A phenylalanine on one of the target's helices is the landmark of this site. Around it lies a hydrophobic patch, with charged side chains along one edge and a stretch of loop and strand along the other. The target is a DUF4286 family protein, and our binder is a helical miniprotein of 86 residues.

Target sequence: MPYIIVYITYPTDLAPEVTEKFFEVVKELPFEKELGKETIPVASNANTHGIEVISIMEVKKGKLEEAWAWGRKRMGMFQSIKGLEYEMRLWSTLAEALEGTDYSHPE

Starting binder: HRDDDESASELERVAEEVLDQMIRLARRLSRTNGGNGQEFHDLMAEAAQIYTDLVNADDEDDEDVIEDARDFMESLRRRIEELLSQ

Co-folded model of the target and the binder:
């Protein structure tokens, strides 16, 4: 089961607008449990570059295309917010990274 | 006689009200501290999670799940009201 990780950055003064949009997105496009699990729905950090947010979901086997499309739709709702930038990445789990190595076949 | 769908619908309406309260809180905090406190972000994640769980309720949304969600939403509402009153 891979991870989809979304990285979001925006200036601190946009925080209310971004927060409002986030809850609109949750209401419009709620997470579907058939896609996987929201391991880290929101983690945030305020720093000298603004606000950074990370969202992490584990994707069920066979659901990657659907989960990716869902994530893209959600981030599409943020497109109207000037100054918000995002990136979606696909990450392997440790188990997936070890498949076909000596560590996954101890015999 | 009560259908699971009717109970879940009522809790979904309550959850939407909590999300609307979170939006009001975010606007309030932008005037005072910018909406970036750890407690605010914790409430944000909790409200989004419980709303998502309620909307995703299916054949397995039994009385325990609904009761837990109701208790949690009441706790969230109270915490949000406390922050709004500051």

All structures and binding effects here are computed, and none is measured. At the outset, the binder's first two helices lie across that phenylalanine, the target's Phe23. Every substitution is made in the binder, and each variant is built on and compared with the best design so far, which I call the reference.

## Four positions on two helices

Our model suggests that combining Leu19→Ile, Arg27→Tyr, Phe40→Leu and Ala47→Lys greatly hinders recognition of the target. In the reference, Leu19 and Ala47 rest on the target's Phe23, Phe40 covers its Thr19, and Arg27 forms a salt bridge with its Glu20. The variant has no reliable placement, so we cannot read its contacts or single out a culprit.

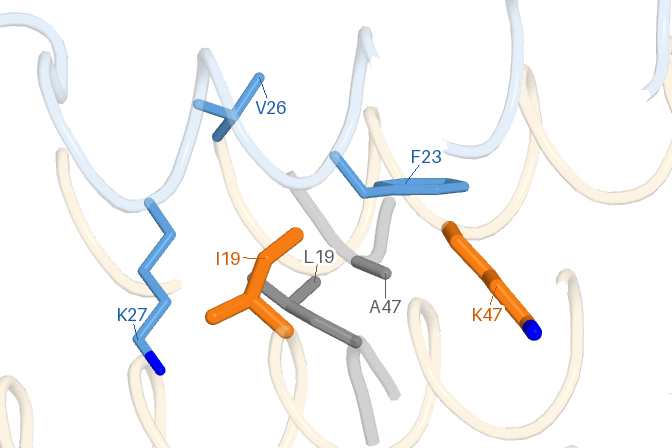
Leu19→Ile and Ala47→Lys near the target's Phe23, Val26 and Lys27, with old side chains gray, new ones orange and target residues blue. These views use one predicted model apiece and draw its polar contacts as dashes; a bond that most other predictions lack is treated as absent in the text.

## Positions 16 and 56

Glu16→Arg with Asn56→Gly is a predicted loss for binding. Glu16 only grazes the target's Lys27, while Asn56 hydrogen-bonds to the backbone of its Phe31. Arginine might repel the lysine, and glycine has no side chain to make that bond, but without a dependable pose both explanations are guesses.

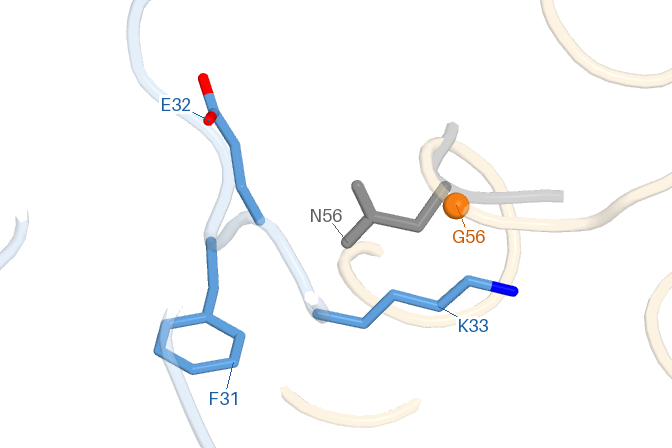
Asn56→Gly near the target's Phe31, Glu32 and Lys33, with the variant laid onto the reference pose.

## Arginine at 47

The way I read the prediction, Ala47→Arg is a large loss for binding. The alanine's methyl group sits against the target's Phe23, and with arginine there the model finds no convincing complex. I infer that a long, charged side chain fits poorly here, which could also account for the earlier variant containing Lys47.

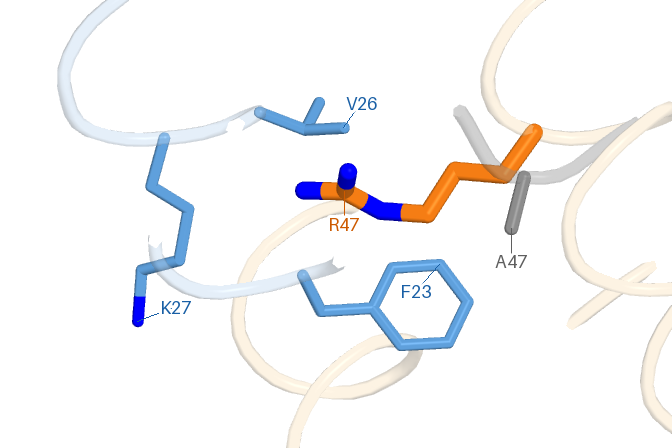
Ala47→Arg near the target's Phe23, Val26 and Lys27, with the variant laid onto the reference pose.

## Methionine at 41

The predicted effect of His41→Met on binding is strongly positive. On the second helix, histidine touches and hydrogen-bonds to the target's Ser44. Methionine gives up the bond but lies along Ser44, Asn45, Ala46 and Ile51, a strand surface that seems to suit a flexible, nonpolar chain. The pose shifts too: the binder's Leu19 gains the target's Val26, and its Ile23 moves from the target's Glu20 to Glu24. This variant becomes the reference.

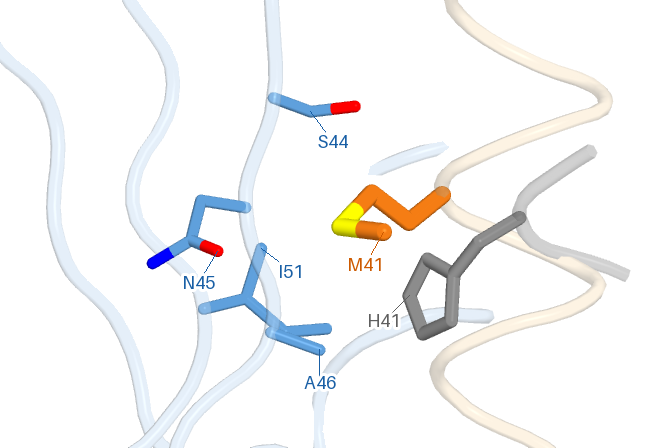
His41→Met against the target's Ser44, Asn45, Ala46 and Ile51, with the old binder laid onto the new pose.

## Positions 26, 30, 45 and 51

Our model suggests that Ala26→Thr, Ser30→Arg, Ala45→Glu and Tyr51→Asn together enhance recognition of the target. Thr26 keeps alanine's partners. Arg30 stretches over the target's Pro16 and Glu17 and forms a salt bridge with Glu20. Glu45 retains contact with the target's Val42 and adds hydrogen bonds to Ser44, including its backbone. Asn51, meanwhile, nearly lets go of the target's Val26. We cannot divide the credit, and all four enter the reference.

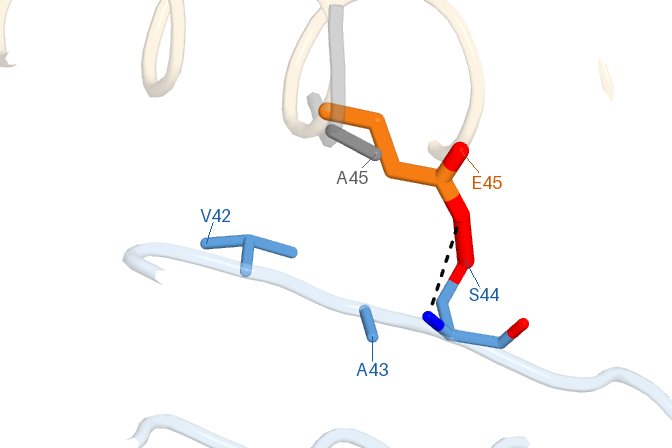
Ala45→Glu beside the target's Val42, Ala43 and Ser44.

## Serine at 53

Asp53→Ser is predicted to be binding-neutral. Although this position is on the second helix, neither side chain makes lasting contact with the target, so removing the charge probably matters little. We keep Asp53.

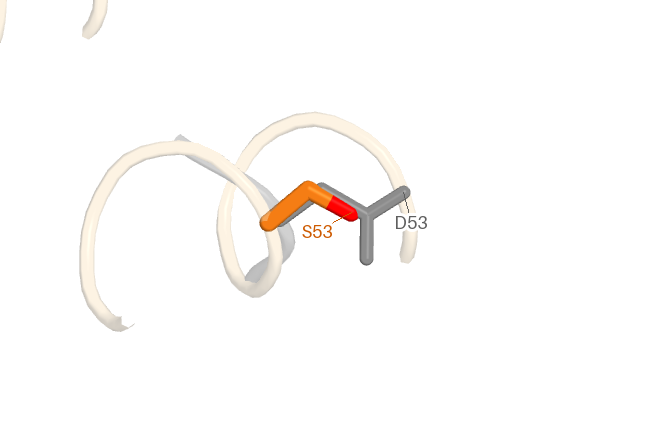
Asp53→Ser, with no target residue close enough to draw.

## Aspartate at 30

The way I see it, Arg30→Asp is a non-event for computed binding. Aspartate still touches the target's Pro16, but loses Glu17 and the salt bridge to Glu20. Since even reversing the charge is tolerated, that bridge is probably not what drove the four-substitution gain. Arg30 stays.

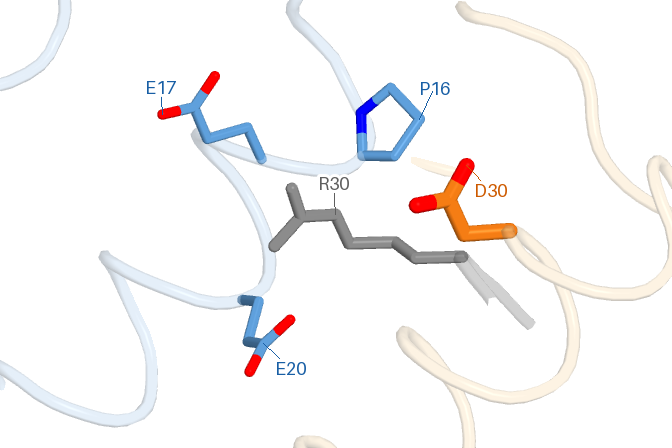
Arg30→Asp near the target's Pro16, Glu17 and Glu20.

## Phenylalanine at 19

The effect of Leu19→Phe on modelled binding is strongly negative. Leucine, on the first helix, lies against the target's Val26 and Lys27, whereas the ring meets Val26 and Phe23. Over on the second helix, Gln49 and Thr52 both lose the target's Pro41. My inference is that the extra bulk changes how the two helices sit, at a cost the aromatic contact cannot repay.

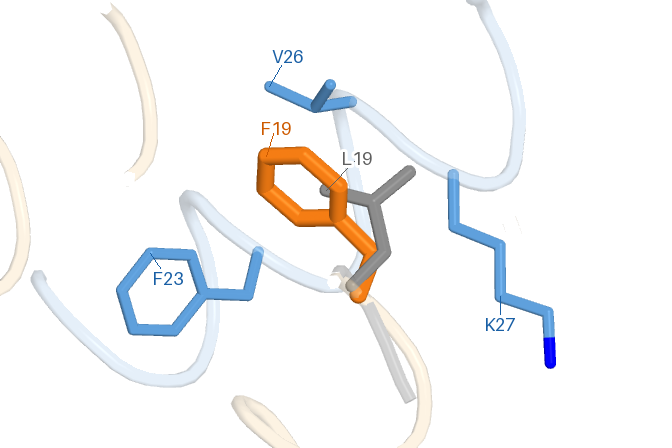
Leu19→Phe beside the target's Phe23, Val26 and Lys27.

## Positions 40 and 45

Our model suggests that Phe40→Tyr with Glu45→Asp does not appreciably affect recognition of the target. Tyrosine covers the target's Ala15, Pro16 and Thr19 just as phenylalanine does. The shorter aspartate keeps a hydrogen bond to the target's Ser44, though it loses the backbone bond and the contact with Val42. Both changes preserve the basic chemistry, which may be enough. The reference stands.

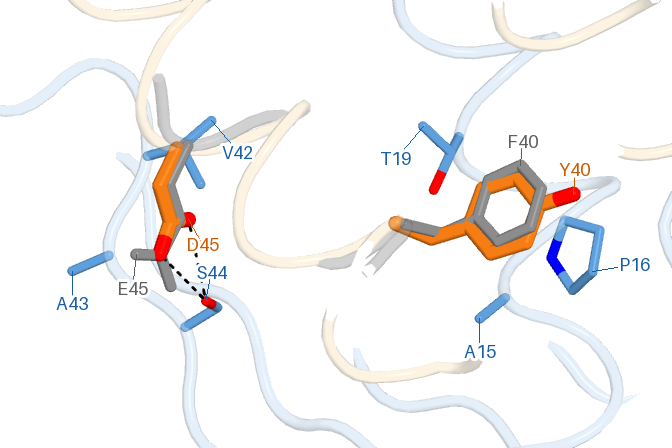
Phe40→Tyr and Glu45→Asp with the target's Ala15, Pro16, Thr19, Val42, Ala43 and Ser44.

## Positions 40 and 51

Phe40→Ser with Asn51→Arg is a large predicted loss for binding. Of the ring's three target partners, serine keeps only Thr19, and the neighboring Met41 loses the target's Ser44 and Asn45. Arg51 does make fuller contact with the target's Val26. I suspect the missing ring, but this pair cannot establish that.

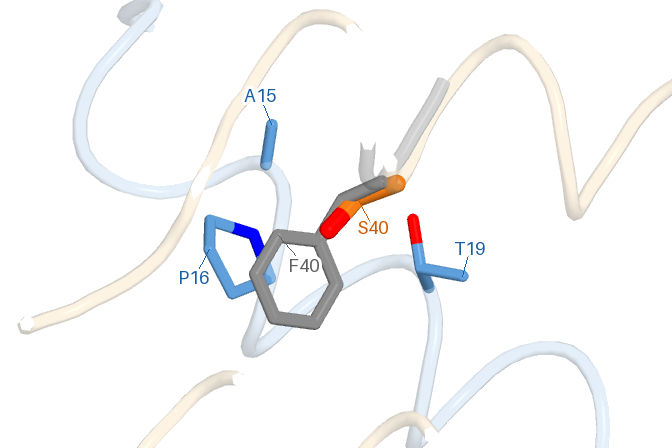
Phe40→Ser facing the target's Ala15, Pro16 and Thr19.

## Positions 40 and 56

As I read the model, Phe40→Pro with Asn56→Asp is a large loss for binding. Proline hardly reaches the patch that phenylalanine covers, and it lacks the backbone NH that a helix normally uses. Met41 comes away from the target's Ser44, Asn45 and Ala46. Position 56 only brushes the target's Lys33 either way, so position 40 is the likelier cause.

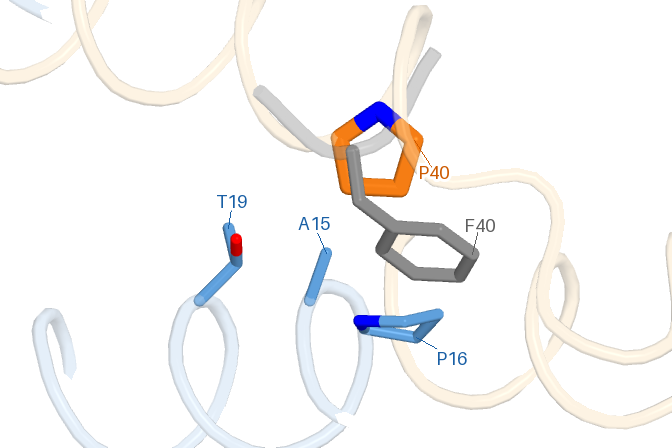
Phe40→Pro facing the target's Ala15, Pro16 and Thr19.

## Lysine at 40

The computed effect of Phe40→Lys on binding is strongly negative. Lysine makes no sustained contact with the target, and Met41 again loses part of its footing, this time the target's Asn45 and Ala46. Here position 40 is tested alone. Taking the series together, I infer that an aromatic ring both covers the target's Ala15, Pro16 and Thr19 and helps seat the methionine next door.

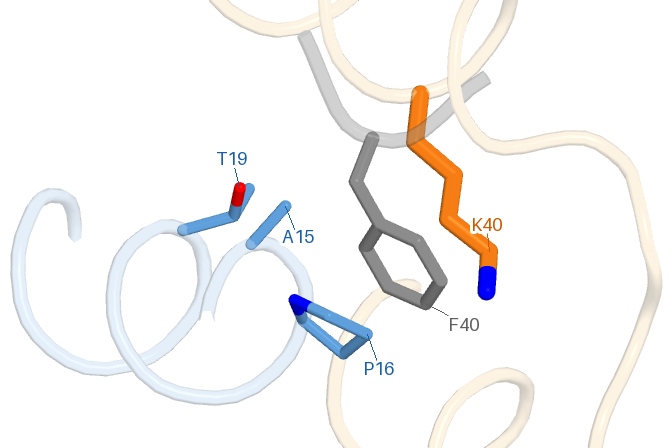
Phe40→Lys near the target's Ala15, Pro16 and Thr19.

## Phenylalanine at 44

Our model suggests that Met44→Phe hinders recognition of the target. Both side chains touch the target's Thr19, Phe22, Phe23 and Val42, in the middle of the hydrophobic patch. The visible cost is one helical turn away, where Met41 loses the target's Ser44, Asn45 and Ala46. A rigid ring may prop up the helix where methionine can bend to fit.

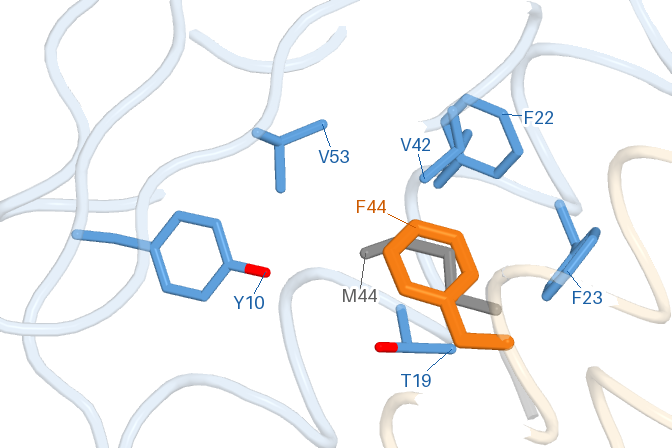
Met44→Phe among the target's Tyr10, Thr19, Phe22, Phe23, Val42 and Val53.

## Glycine at 75

Ser75→Gly is binding-neutral in the prediction. This position is on the third helix, and neither residue has a regular partner on the target. The reference is unchanged.

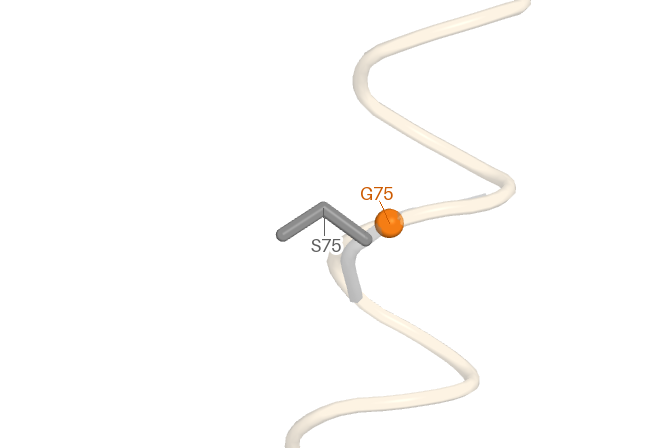
Ser75→Gly, with no target residue near enough to show.

## Positions 23, 45, 49 and 52

The way I see it, the combination of Ile23→Asp, Glu45→Tyr, Gln49→Trp and Thr52→His is a predicted loss for binding. There are new contacts: Trp49 reaches the target's Ile40 and hydrogen-bonds to the backbone of Val42, and His52 bonds to the backbone of its Glu38. But Tyr45 gives up the hydrogen bonds to the target's Ser44, and Asp23 puts a negative charge near its Glu20. The binder's Arg27 also loses its salt bridge to the target's Glu24. Any of these costs could contribute.

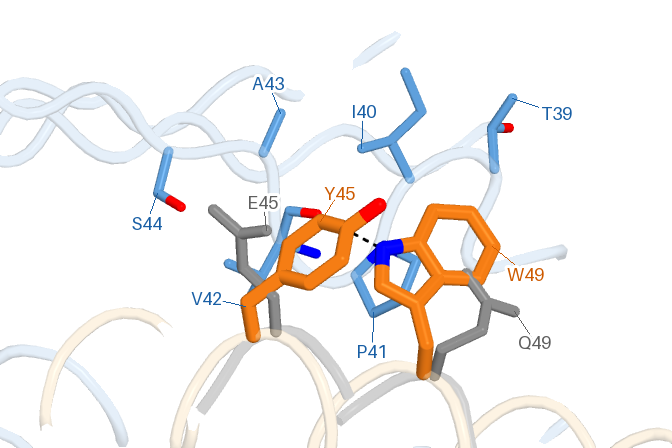
Glu45→Tyr and Gln49→Trp along the target's Thr39, Ile40, Pro41, Val42, Ala43 and Ser44.

## Asparagine at 27

The predicted effect of Arg27→Asn on binding is neutral. Arginine forms salt bridges with the target's Glu20 and Glu24, while asparagine touches and hydrogen-bonds to Glu20 only. As at position 30, ion pairs along this edge seem dispensable, perhaps because water competes for them. We keep Arg27.

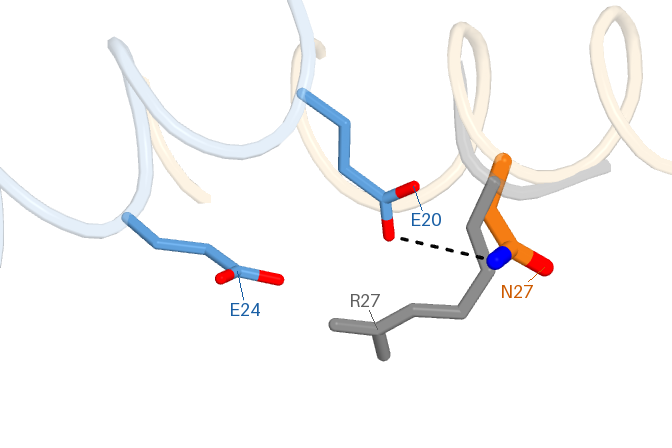
Arg27→Asn near the target's Glu20 and Glu24.

## Positions 52 and 75

Our model suggests that Thr52→Ser with Ser75→Gly enhances recognition of the target. Gly75 remains out of contact and was neutral alone, which points to Ser52. Serine keeps threonine's hydrogen bond to the target's Glu38 and its contact with Pro41, and sits more closely against Glu38. Dropping the methyl may ease the fit, though the contacts change too little to explain much. Both substitutions join the reference.

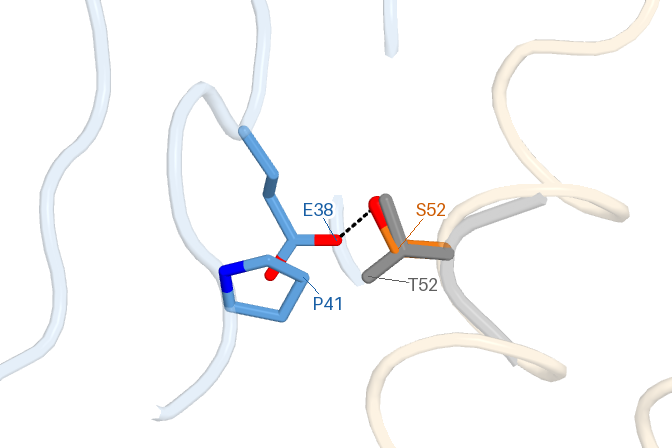
Thr52→Ser beside the target's Glu38 and Pro41.

## Histidine at 41

Met41→His is a loss for modelled binding. Histidine recovers the hydrogen bond to the target's Ser44 and still touches Ile51, but leaves Asn45 and Ala46. We have now made this exchange in both directions, and each time broad packing appears to be worth more than the hydrogen bond. Met41 stays.

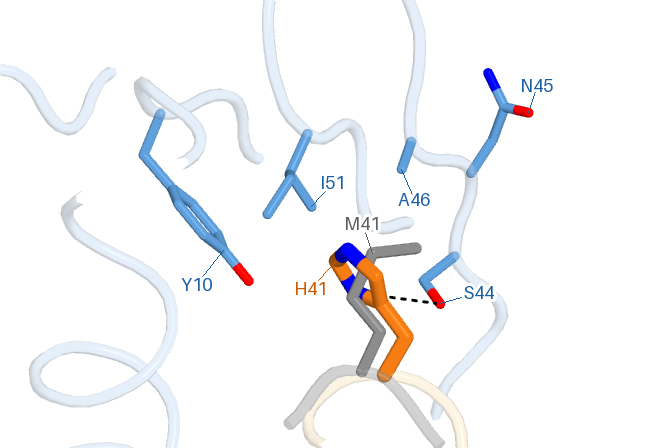
Met41→His near the target's Tyr10, Ser44, Asn45, Ala46 and Ile51.

## Glycine at 47

The way I read the prediction, Ala47→Gly is a gain for binding. Without the methyl group, position 47 scarcely meets the target's Phe23, while the binder's Met44 now reaches the target's Val53. Glycine usually costs some helix stability, but here the extra room may let the helix settle closer. That reading also fits the poor showing of arginine and lysine. Gly47 is carried forward.

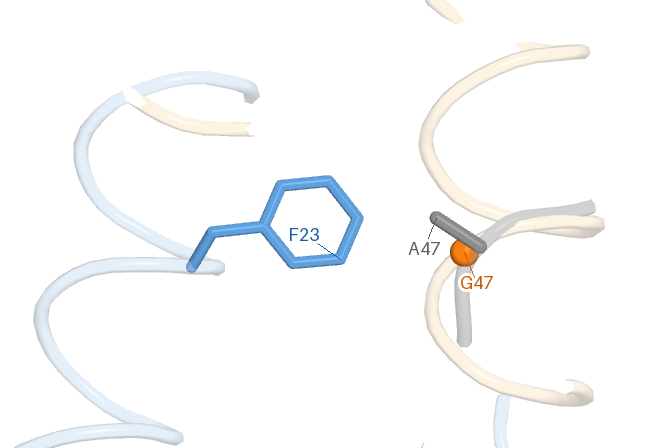
Ala47→Gly opposite the target's Phe23.

## What this target wants

This last variant is the best design overall, with a confidently modelled interface and far better predicted binding than the start. It carries Ala26→Thr, Ser30→Arg, His41→Met, Ala45→Glu, Ala47→Gly, Tyr51→Asn, Thr52→Ser and Ser75→Gly.

Final binder: HRDDDESASELERVAEEVLDQMIRLTRRLRRTNGGNGQEFMDLMEEGAQINSDLVNADDEDDEDVIEDARDFMEGLRRRIEELLSQ

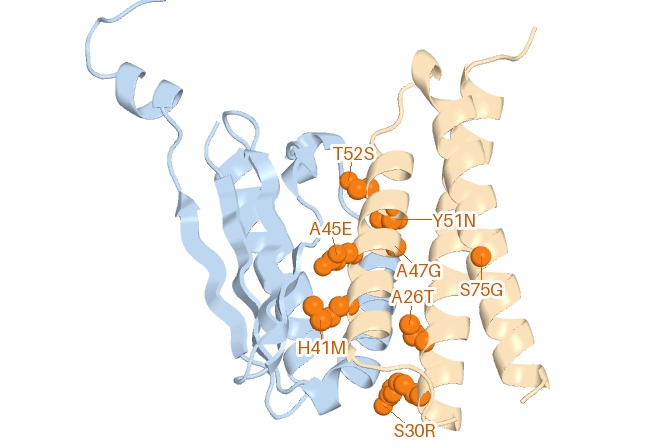
The whole final complex, with the target pale blue, the binder pale orange and side chains that differ from the start as orange spheres.

The predictions favor an interface carried by well-fitted nonpolar side chains on the binder's second helix. Position 40 calls for an aromatic ring over the target's Ala15, Pro16 and Thr19. Methionine is preferred at 41, along the target's strand from Ser44 to Ala46 and against Ile51, and again at 44, beside its Phe22, Val42 and Val53. Position 47 does best as glycine, leaving room for the target's Phe23. On the first helix, leucine at 19 suits the target's Val26 and Lys27.

Around this core, the predictions favor serine at binder position 52, bonded to the target's Glu38, and accept either acidic side chain at 45, bonded to its Ser44. The arginines at 27 and 30 can each be replaced with little predicted effect.

They disfavor a long, charged side chain at binder position 47, phenylalanine at 19 or 44, and giving up the ring at 40. Above all, they favor keeping Met41 seated, since several of the poorer variants loosen its contacts without changing the methionine itself.